# Mutating an antibody Fv against a GntR-type protein

The target was the HTH gntR-type domain-containing protein from *Actinocatenispora sera*.

Target sequence: MNPDVPLYAWEQIRELIRGRVDDGTYQGKLPAEVDLAAELGVARGTVRHALTDLVAAGVLVSVRGLGYFVARNRP

Starting Fv, numbered sequentially along each chain: VH: QVQLQESGPGLVKPSQTLSLTCTVSGYSNLDGSAWNWIRQHPGKGLEWIGYILLDGSTKYNPSLKSRVTISRDTSKNQFSLKLSSVTAADTAVYYCARTTEHNSYWGQGTLVTVSS VL: DVVMTQSPLSLPVTLGQPASISCRSSQSLDKDDDDDSLEWFQQRPGQSPRLLIYGVSNRASGVPDRFSGSGSGTDFTLKISRVEAEDVGVYYCYQIGEDPSTFGQGTKLEIK

The two are predicted to dock like this:
């Protein structure tokens, strides 16, 4: 995390994930929360907060039991 | 709202392939859904068969995996079940169902009987 | 496979009284900080199953608040605070945490 940026940790993770969606690194199903948390070196709750916000923004969708996916009609 | 309807033959002979189609209708954003087949045996209850996602990926119950194919036709808003080499043990009511984050939507079910 | 065992299998209840259905899994459905993957379905006579509860305790849309779910680990409960005539049917617990997803054998709720 960059402490000089006026963003909470989850907001920084949100922008990272959004960037991976935008550049095509994620095109369908995202890695599981636990795997993203391990990769990014943050608490799982921080990843969940970022993913949940991206679902609310219409960038991702979630399916119960299956995780998160890139939305087809994202803004 | 979104509706699901199963269709296909109600009678299938042993060793043949059971083939069913689920037609999806209604206004809906279909993102965020898993498209399931489930069956209900007389006296044994409910058994999950498998699902297909919008990207075409599938997952099958290991007990049926060697005999099951689920596929979709995006141009017709349909997804299908094929179950090969059927026996009397495959007699059941077959349901298609849509799973979302907060809900589950089921078709009416269709009885398939496997008999000579 | 995870075996889901329901109790009782038959549940006669007086109209207006509470009902409670137990579901036990053969292995824990909890992981570290994961939410439970336990669901409840209702199947009224002649109808398709209907989702009542997901994530152990969350009511699906349109489900009356007299239905509630609870539990963790291997032990889960569905409660109906006041049974109504429309509640007649078979109730199934269902787990989605382990492959394959599996149902309990069902509990038939009847009005005495």
């Amino acid at each position: 995390m960059n402490p000089d940026v006026p963003l909470y940790a989850w907001e920084q993770i949100r922008e990272l994930i959004r960037g991976r969606v935008d550049d095509g690194t994620y095109q369908g199903k995202l890695p599981a929360e636990v795997d993203l948390a391990a990769e990014l070196g943050v608490a799982r709750g921080t990843v969940r907060h970022a993913l949940t916000d991206l679902v609310a923004a219409g960038v991702l969708v979630s399916v119960r039991g299956l995780g998160y996916f890139v939305a087809r009609n994202r803004p | 709202q979104v509706q699901l309807q199963e269709s296909g033959p109600g009678l299938v002979k042993p060793s043949q392939t059971l083939s069913l189609t689920c037609t999806v209708s209604g206004y809906s954003n279909l993102d965020g859904s898993a498209w399931n087949w489930i069956r209900q045996h007389p006296g044994k209850g409910l058994e999950w068969i498998g699902y297909i996602l919008l990207d075409g990926s599938t997952k099958y119950n290991p007990s049926l995996k060697s005999r099951v194919t689920i596929s979709r036709d995006t141009s017709k808003n349909q997804f299908s079940l094929k179950l090969s080499s059927v026996t009397a043990a495959d007699t059941a009511v077959y349901y298609c169902a849509r799973t979302t984050e907060h809900n589950s939507y089921w078709g009416q079910g269709t009885l398939v009987t496997v008999s000579s | 496979d995870v075996v889901m065992t329901q109790s009782p299998l038959s549940l006669p209840v007086t109209l207006g009284q509470p009902a409670s259905i137990s579901c036990r899994s053969s292995q824990s459905l909890d992981k570290d900080d994961d939410d439970d993957s336990l669901e409840w379905f209702q199947q009224r006579p002649g109808q398709s199953p209907r989702l009542l509860i997901y994530g152990v305790s969350n009511r699906a849309s349109g489900v009356p608040d007299r239905f509630s779910g609870s539990g963790s680990g291997t032990d889960f409960t569905l409660k109906i605070s006041r049974v109504e005539a429309e509640d007649v049917g078979v109730y199934y617990c269902y787990q989605i945490g382990e492959d394959p997803s599996t149902f309990g054998q069902g509990t038939k709720l009847e009005i005495k």

All structures and binding outcomes described here were computed, and none was measured.

## Variant 1: heavy Arg53 and light Tyr33

Arginine went in place of heavy Leu53, and tyrosine in place of light Asp33. The parent sequence, here the starting Fv, could not be placed reliably on the target, so neither old residue had known contacts. The predicted result was weaker binding than the parent's. The variant's position was also uncertain, and both mutations were dropped.

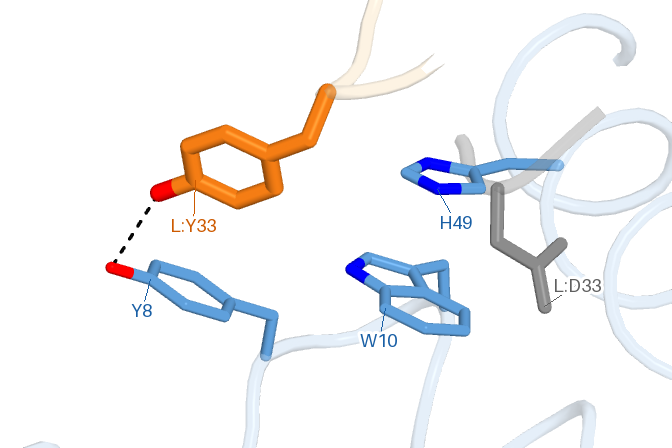
Tyrosine (orange) in place of light Asp33 (gray), with target Tyr8, Trp10 and His49 (blue) and the parent overlaid on the new pose. Each close-up shows one of several predicted models, with close polar atoms joined by dashes; some don't hold up in repeat predictions, and the text doesn't count them.

## Variant 2: heavy Glu33 and Trp51

With glutamate in place of heavy Ser33 and tryptophan in place of heavy Tyr51, the target was predicted to be engaged less well than by the parent sequence. No trustworthy structure emerged to explain why, and neither mutation was kept.

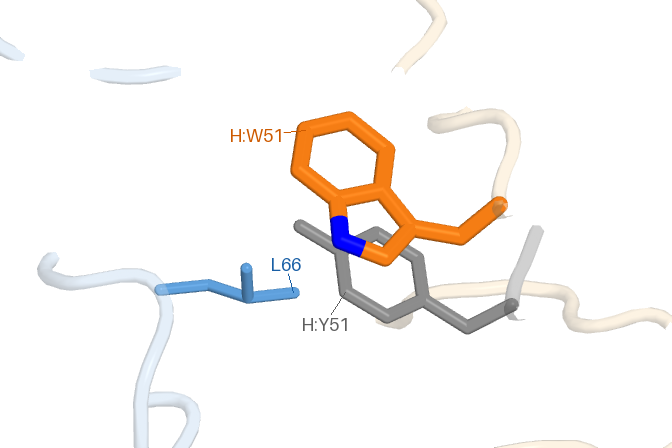
Tryptophan in place of heavy Tyr51, with target Leu66.

## Variant 3: heavy Asp32 and Gln103

This variant carried aspartate in place of heavy Gly32 and glutamine in place of heavy Asn103. Its computed affinity stood below that of the parent sequence, which was retained. Neither mutation could be singled out as the cause.

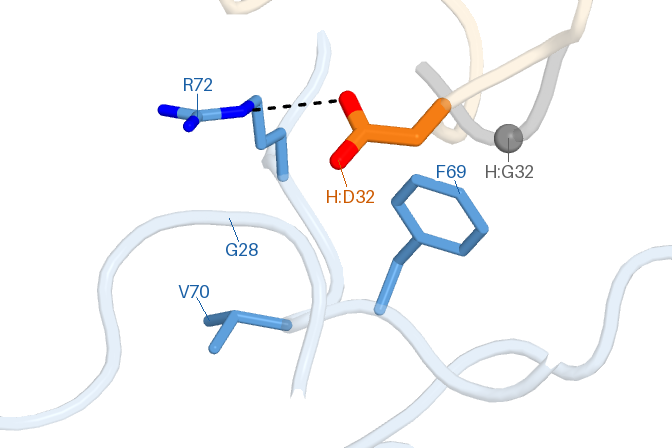
Aspartate in place of heavy Gly32, parent overlaid, with target Gly28, Phe69, Val70 and Arg72.

## Variant 4: heavy Lys101 and light Leu96

Lysine in place of heavy Glu101 reversed a charge, while leucine in place of light Ile96 moved a side-chain branch. Affinity was expected to fall below the parent's. The binding geometry remained unresolved, and the pair was discarded.

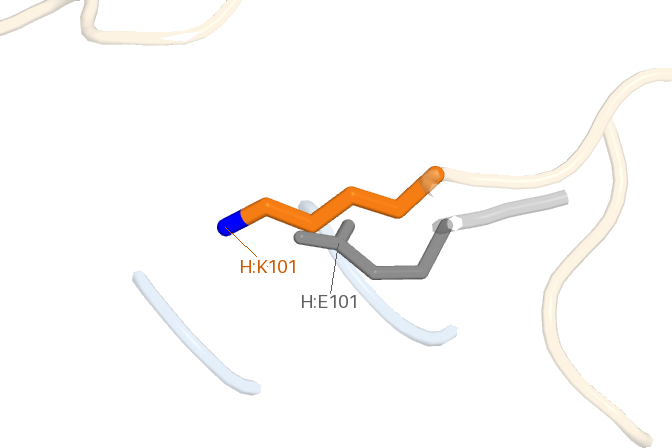
Lysine in place of heavy Glu101, parent overlaid, with no target residue near enough to draw.

## Variant 5: heavy Trp101 and light Trp39

Tryptophan went in place of both heavy Glu101 and light Glu39, exchanging negative charges for large rings. Modelled binding weakened relative to the parent sequence. There were no dependable contacts to interpret, and both glutamates stayed.

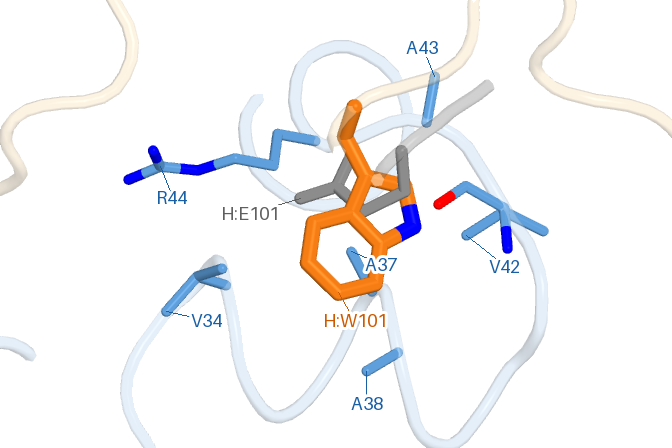
Tryptophan in place of heavy Glu101, parent overlaid, with target residues including Val34, Val42 and Arg44.

## Variant 6: heavy Gln51 and light Asn54

Glutamine went in place of heavy Tyr51, and asparagine in place of light Tyr54, a framework residue. With these amides replacing aromatic rings, predicted engagement was poorer than the parent's. The structure was too uncertain to supply a reason, and the tyrosines were kept.

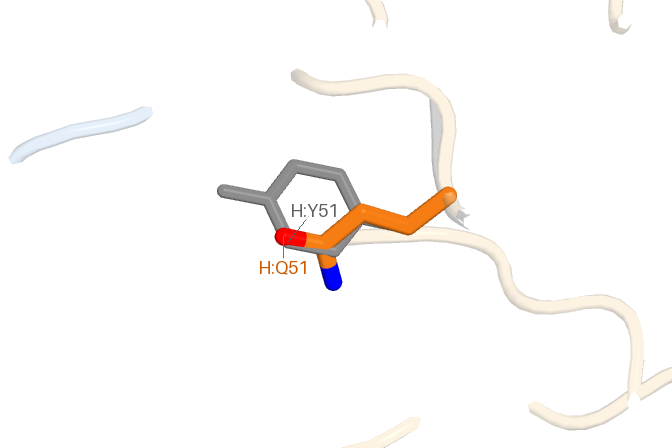
Glutamine in place of heavy Tyr51, parent overlaid, with no target residue near enough to draw.

## Variant 7: heavy Met33

Methionine in place of heavy Ser33 was the only mutation. Predicted affinity stood below the parent's, so serine stayed. Both replacements tried here were longer than serine, which might suggest limited room, although no reliable structure supported that inference.

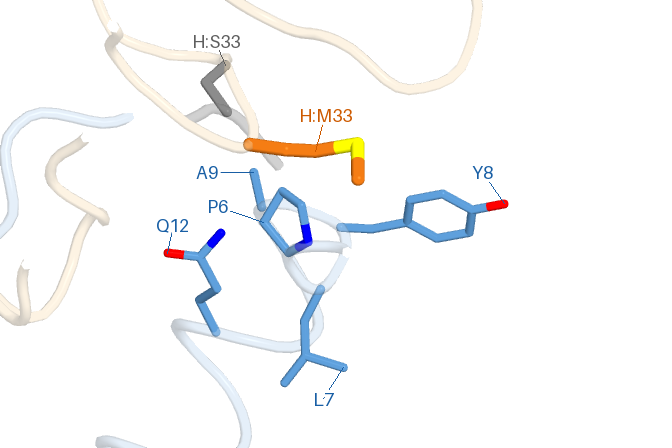
Methionine in place of heavy Ser33, parent overlaid, with target residues including Leu7, Tyr8 and Gln12.

## Variant 8: heavy Trp101

Tryptophan in place of heavy Glu101 now appeared alone. Affinity was expected to decrease, and the parent sequence was retained. All three variants that removed this glutamate had fared worse, hinting that its charge or shape was useful, though none gave interpretable contacts.

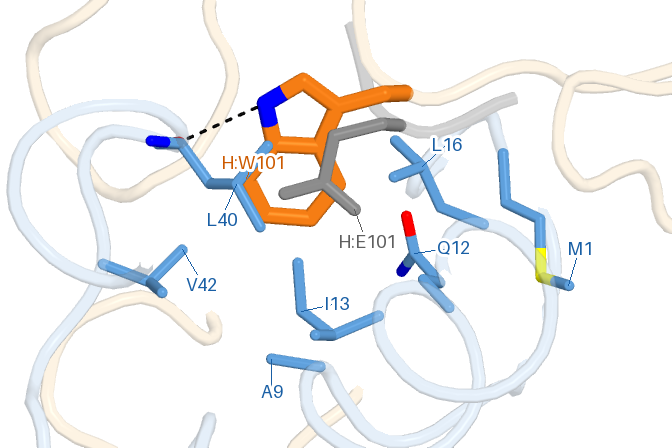
Tryptophan in place of heavy Glu101, parent overlaid, with target residues including Ile13, Leu16 and Leu40.

## Variant 9: heavy Lys53 and light Asn34

Lysine went in place of heavy Leu53, and asparagine in place of light Asp34. The prediction was weaker binding than the parent's, with no settled placement, and both were dropped. Each made the Fv more positive, which may have suited this arginine-rich target poorly.

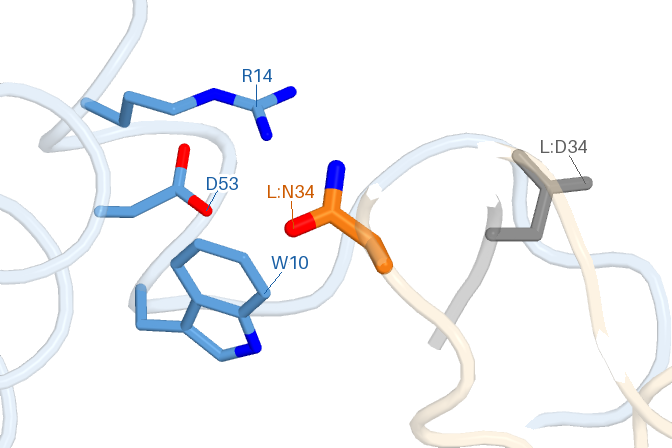
Asparagine in place of light Asp34, parent overlaid, with target Trp10, Arg14 and Asp53.

## Variant 10: light Tyr33

With only tyrosine in place of light Asp33, the target was modelled as engaged about as well as by the parent sequence. The new ring rested against target Val34, but the mutation was not carried forward. Its neutrality suggested that heavy Arg53, alone or in combination, had caused the loss in variant 1.

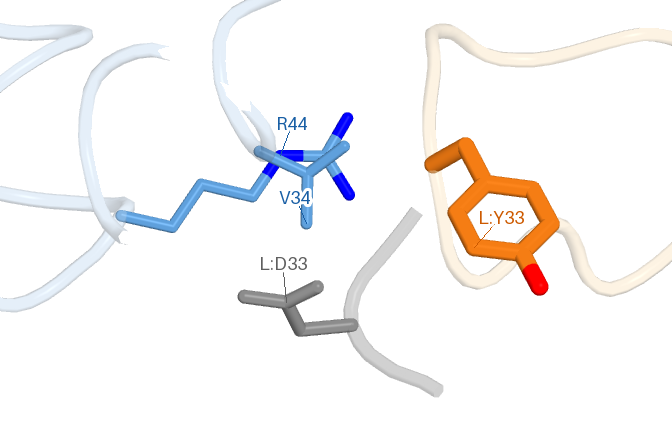
Tyrosine in place of light Asp33, parent overlaid, with target Val34 and Arg44.

## Variant 11: heavy Asn32 and light Thr96

Asparagine went in place of heavy Gly32, and threonine in place of light Ile96. Computed affinity stood below that of the parent sequence. No credible contacts accounted for the loss, and both mutations were set aside.

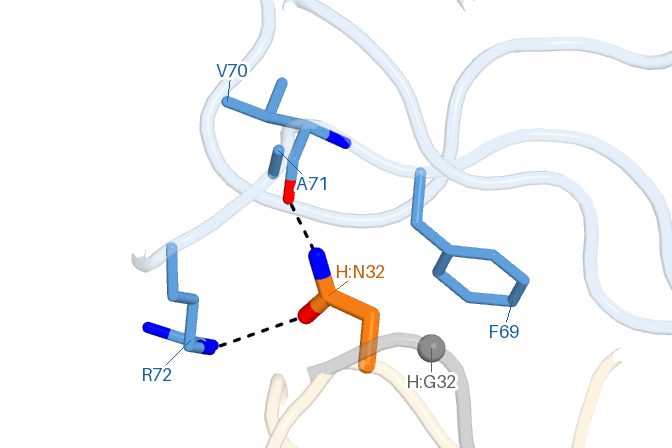
Asparagine in place of heavy Gly32, parent overlaid, with target Phe69, Val70, Ala71 and Arg72.

## Variant 12: heavy Glu104

Glutamate went in place of heavy Ser104, a CDR-H3 residue with no established contacts. Affinity was expected to increase, and this variant became the parent sequence.

The Fv now had a credible position, in which heavy Glu104 formed a salt bridge with target Arg64. Glutamate reaches farther than serine and complements arginine's positive charge, so this pairing plausibly helped anchor the loop.

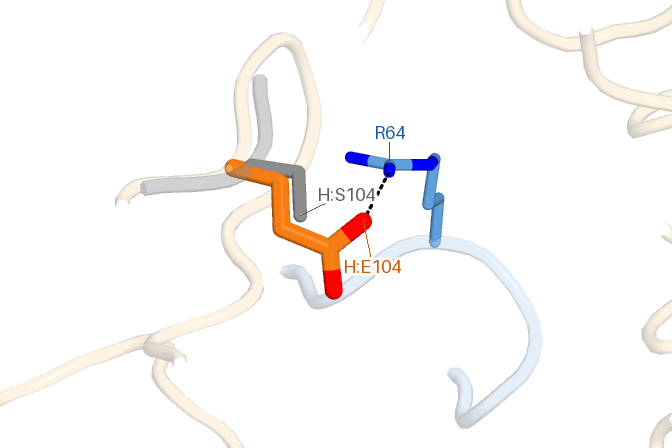
Glutamate in place of heavy Ser104, with target Arg64.

## Variant 13: heavy Glu31 and Phe32

In CDR-H1, glutamate went in place of heavy Asp31 and phenylalanine in place of heavy Gly32. The aspartate had lain against target Val61, Ala71 and Arg72, hydrogen-bonding to the Arg72 backbone. The glycine had only grazed target Val61, Ser62 and Val63.

Predicted binding weakened greatly relative to the parent sequence, and the pair was rejected. The Fv no longer had a reliable position, so contacts could not explain the drop.

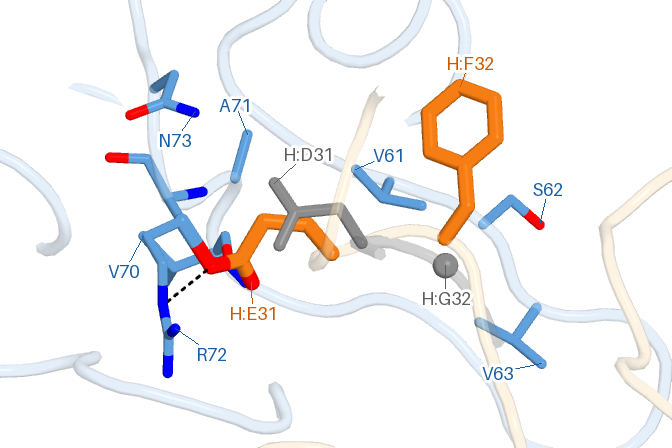
Glutamate and phenylalanine in place of heavy Asp31 and Gly32, with target Val61 to Val63 and Val70 to Asn73.

## Variant 14: light Tyr34 and Thr96

Tyrosine went in place of light Asp34, which had brushed target Arg44, and threonine in place of light Ile96, which had leaned on target Arg64. With both present, modelled engagement was worse than the parent's, and neither was kept.

The placement again became uncertain. Losing a negative charge near one arginine, or nonpolar surface against the other, could have been responsible.

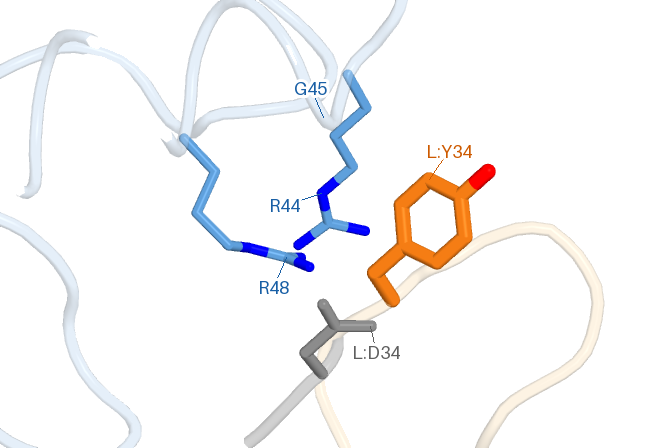
Tyrosine in place of light Asp34, with target Arg44, Gly45 and Arg48.

## Variant 15: heavy Glu31 and Trp32

Glutamate went in place of heavy Asp31, and tryptophan in place of heavy Gly32. As before, the aspartate had contacted target Val61, Ala71 and Arg72, while the glycine had skimmed target Val61 to Val63. Predicted affinity stood far above the parent's, and this variant became the parent sequence.

Heavy Glu31 preserved the aspartate's contacts. Heavy Trp32 lay against target Gly28, Phe69 and Arg72 and hydrogen-bonded to the backbone of target Val70. Elsewhere, light Ile96 gained contact with target Gly65, and the backbone of heavy Leu54 lost its hydrogen bond to target Arg72.

Variant 13 differed only at heavy position 32, so tryptophan rather than phenylalanine made the difference between them. Its indole offers a broader surface and an NH donor that phenylalanine lacks, which probably suited a patch combining nonpolar surface with exposed backbone. The contribution of heavy Glu31 was not isolated.

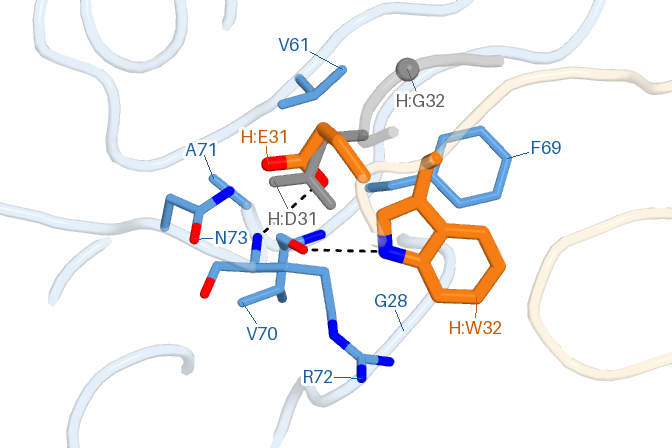
Glutamate and tryptophan in place of heavy Asp31 and Gly32, with target Gly28, Val61 and Phe69 to Asn73.

## Variant 16: heavy Pro54

Proline went in place of heavy Leu54, a CDR-H2 residue that had rested on target Arg72. Affinity was expected to decline, so the parent sequence was retained.

The proline met target Val63 and Phe69 instead, and heavy Trp32 gained contacts with target Gly58, Val61 and Ala71. However, heavy Glu31 lost touch with target Val61 and Ala71 and gave up its hydrogen bond to the Arg72 backbone. Proline's rigid ring may have shifted how the loops sat, costing more than the new contacts returned.

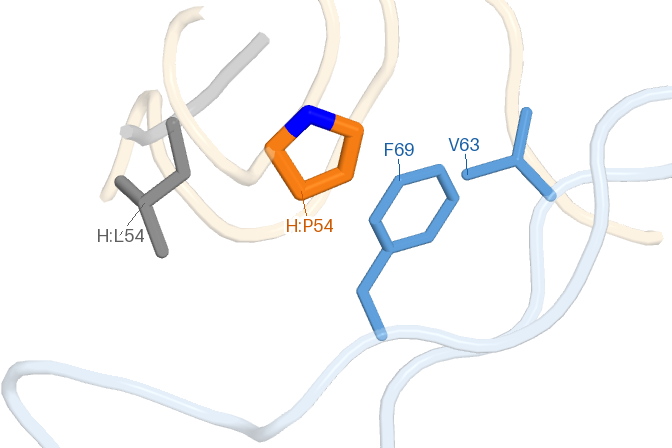
Proline in place of heavy Leu54, parent overlaid, with target Val63 and Phe69.

## Variant 17: heavy Gln99 and Asp103

Glutamine went in place of heavy Thr99, which had pressed against target Arg64, and aspartate in place of heavy Asn103, whose backbone had hydrogen-bonded to the same arginine. Predicted binding improved relative to the parent sequence, and both mutations were kept.

Heavy Gln99 hydrogen-bonded to the backbone of target Arg64, while heavy Asp103 retained the asparagine's bond. Heavy Glu31 gained a hydrogen bond to target Asn73, and heavy Leu53 reached target Leu66, although heavy Glu101 lost hydrogen bonds to target Ser62 and the Arg64 backbone. Glutamine's longer polar side chain or the added negative charge near the arginine may have helped, but their effects could not be separated.

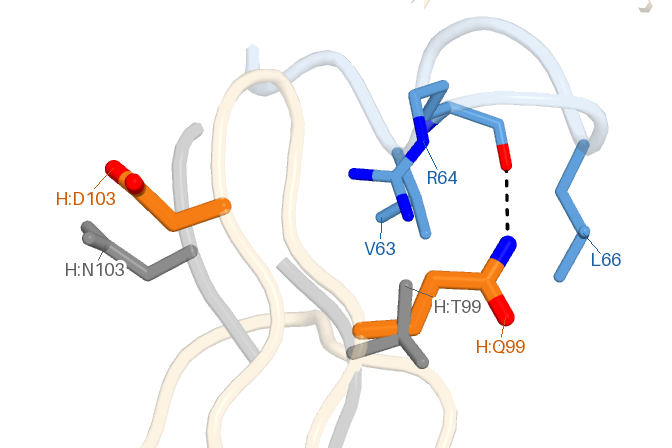
Glutamine and aspartate in place of heavy Thr99 and Asn103, with target Val63, Arg64 and Leu66.

## The resulting design and what the target favored

Variant 17 was the best design overall, carrying heavy Glu31, Trp32, Gln99, Asp103 and Glu104 with an unchanged light chain. Its predicted binding was far better than that of the starting Fv, and its interface was modelled with moderate confidence.

Final sequence: VH: QVQLQESGPGLVKPSQTLSLTCTVSGYSNLEWSAWNWIRQHPGKGLEWIGYILLDGSTKYNPSLKSRVTISRDTSKNQFSLKLSSVTAADTAVYYCARQTEHDEYWGQGTLVTVSS VL: DVVMTQSPLSLPVTLGQPASISCRSSQSLDKDDDDDSLEWFQQRPGQSPRLLIYGVSNRASGVPDRFSGSGSGTDFTLKISRVEAEDVGVYYCYQIGEDPSTFGQGTKLEIK

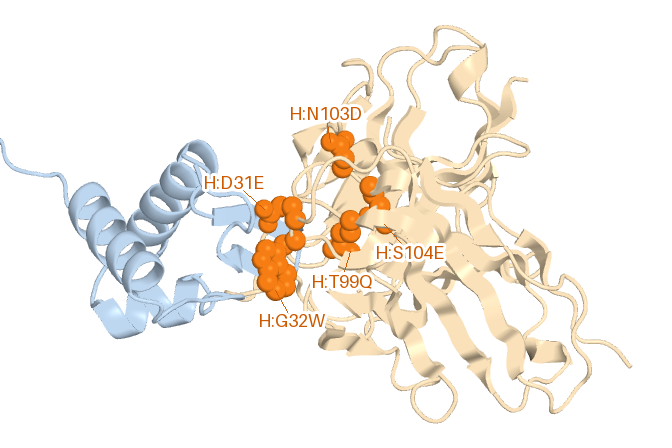
The whole final complex, with the target pale blue, the Fv pale orange and side chains that differ from the start as orange spheres.

The predictions favored acidic and hydrogen-bonding groups around target Arg64. Heavy Glu104, the only mutation that helped when made alone, formed a salt bridge with it, as did light Glu39. Heavy Gln99 and the backbones of heavy Thr100 and Asp103 supplied hydrogen bonds, while light Tyr54 and Ile96 provided aromatic and aliphatic packing. Another acid, light Asp35, paired with target Arg44 and Arg48 on a helix.

Around target Phe69 to Asn73, the predictions favored tryptophan at heavy position 32, a large ring able to donate a hydrogen bond, beside an acidic residue at heavy position 31. Aromatic and nonpolar side chains at heavy positions 51, 53 and 54 covered target Leu66, Phe69 and Arg72.

The clearest things to avoid were all in the heavy chain: phenylalanine rather than tryptophan at 32, methionine at 33, proline at 54 and tryptophan at 101. The predictions also disfavored variants with a positive charge at heavy position 53 or 101, or with heavy Tyr51 or light Ile96 replaced, although that evidence came only from paired mutations.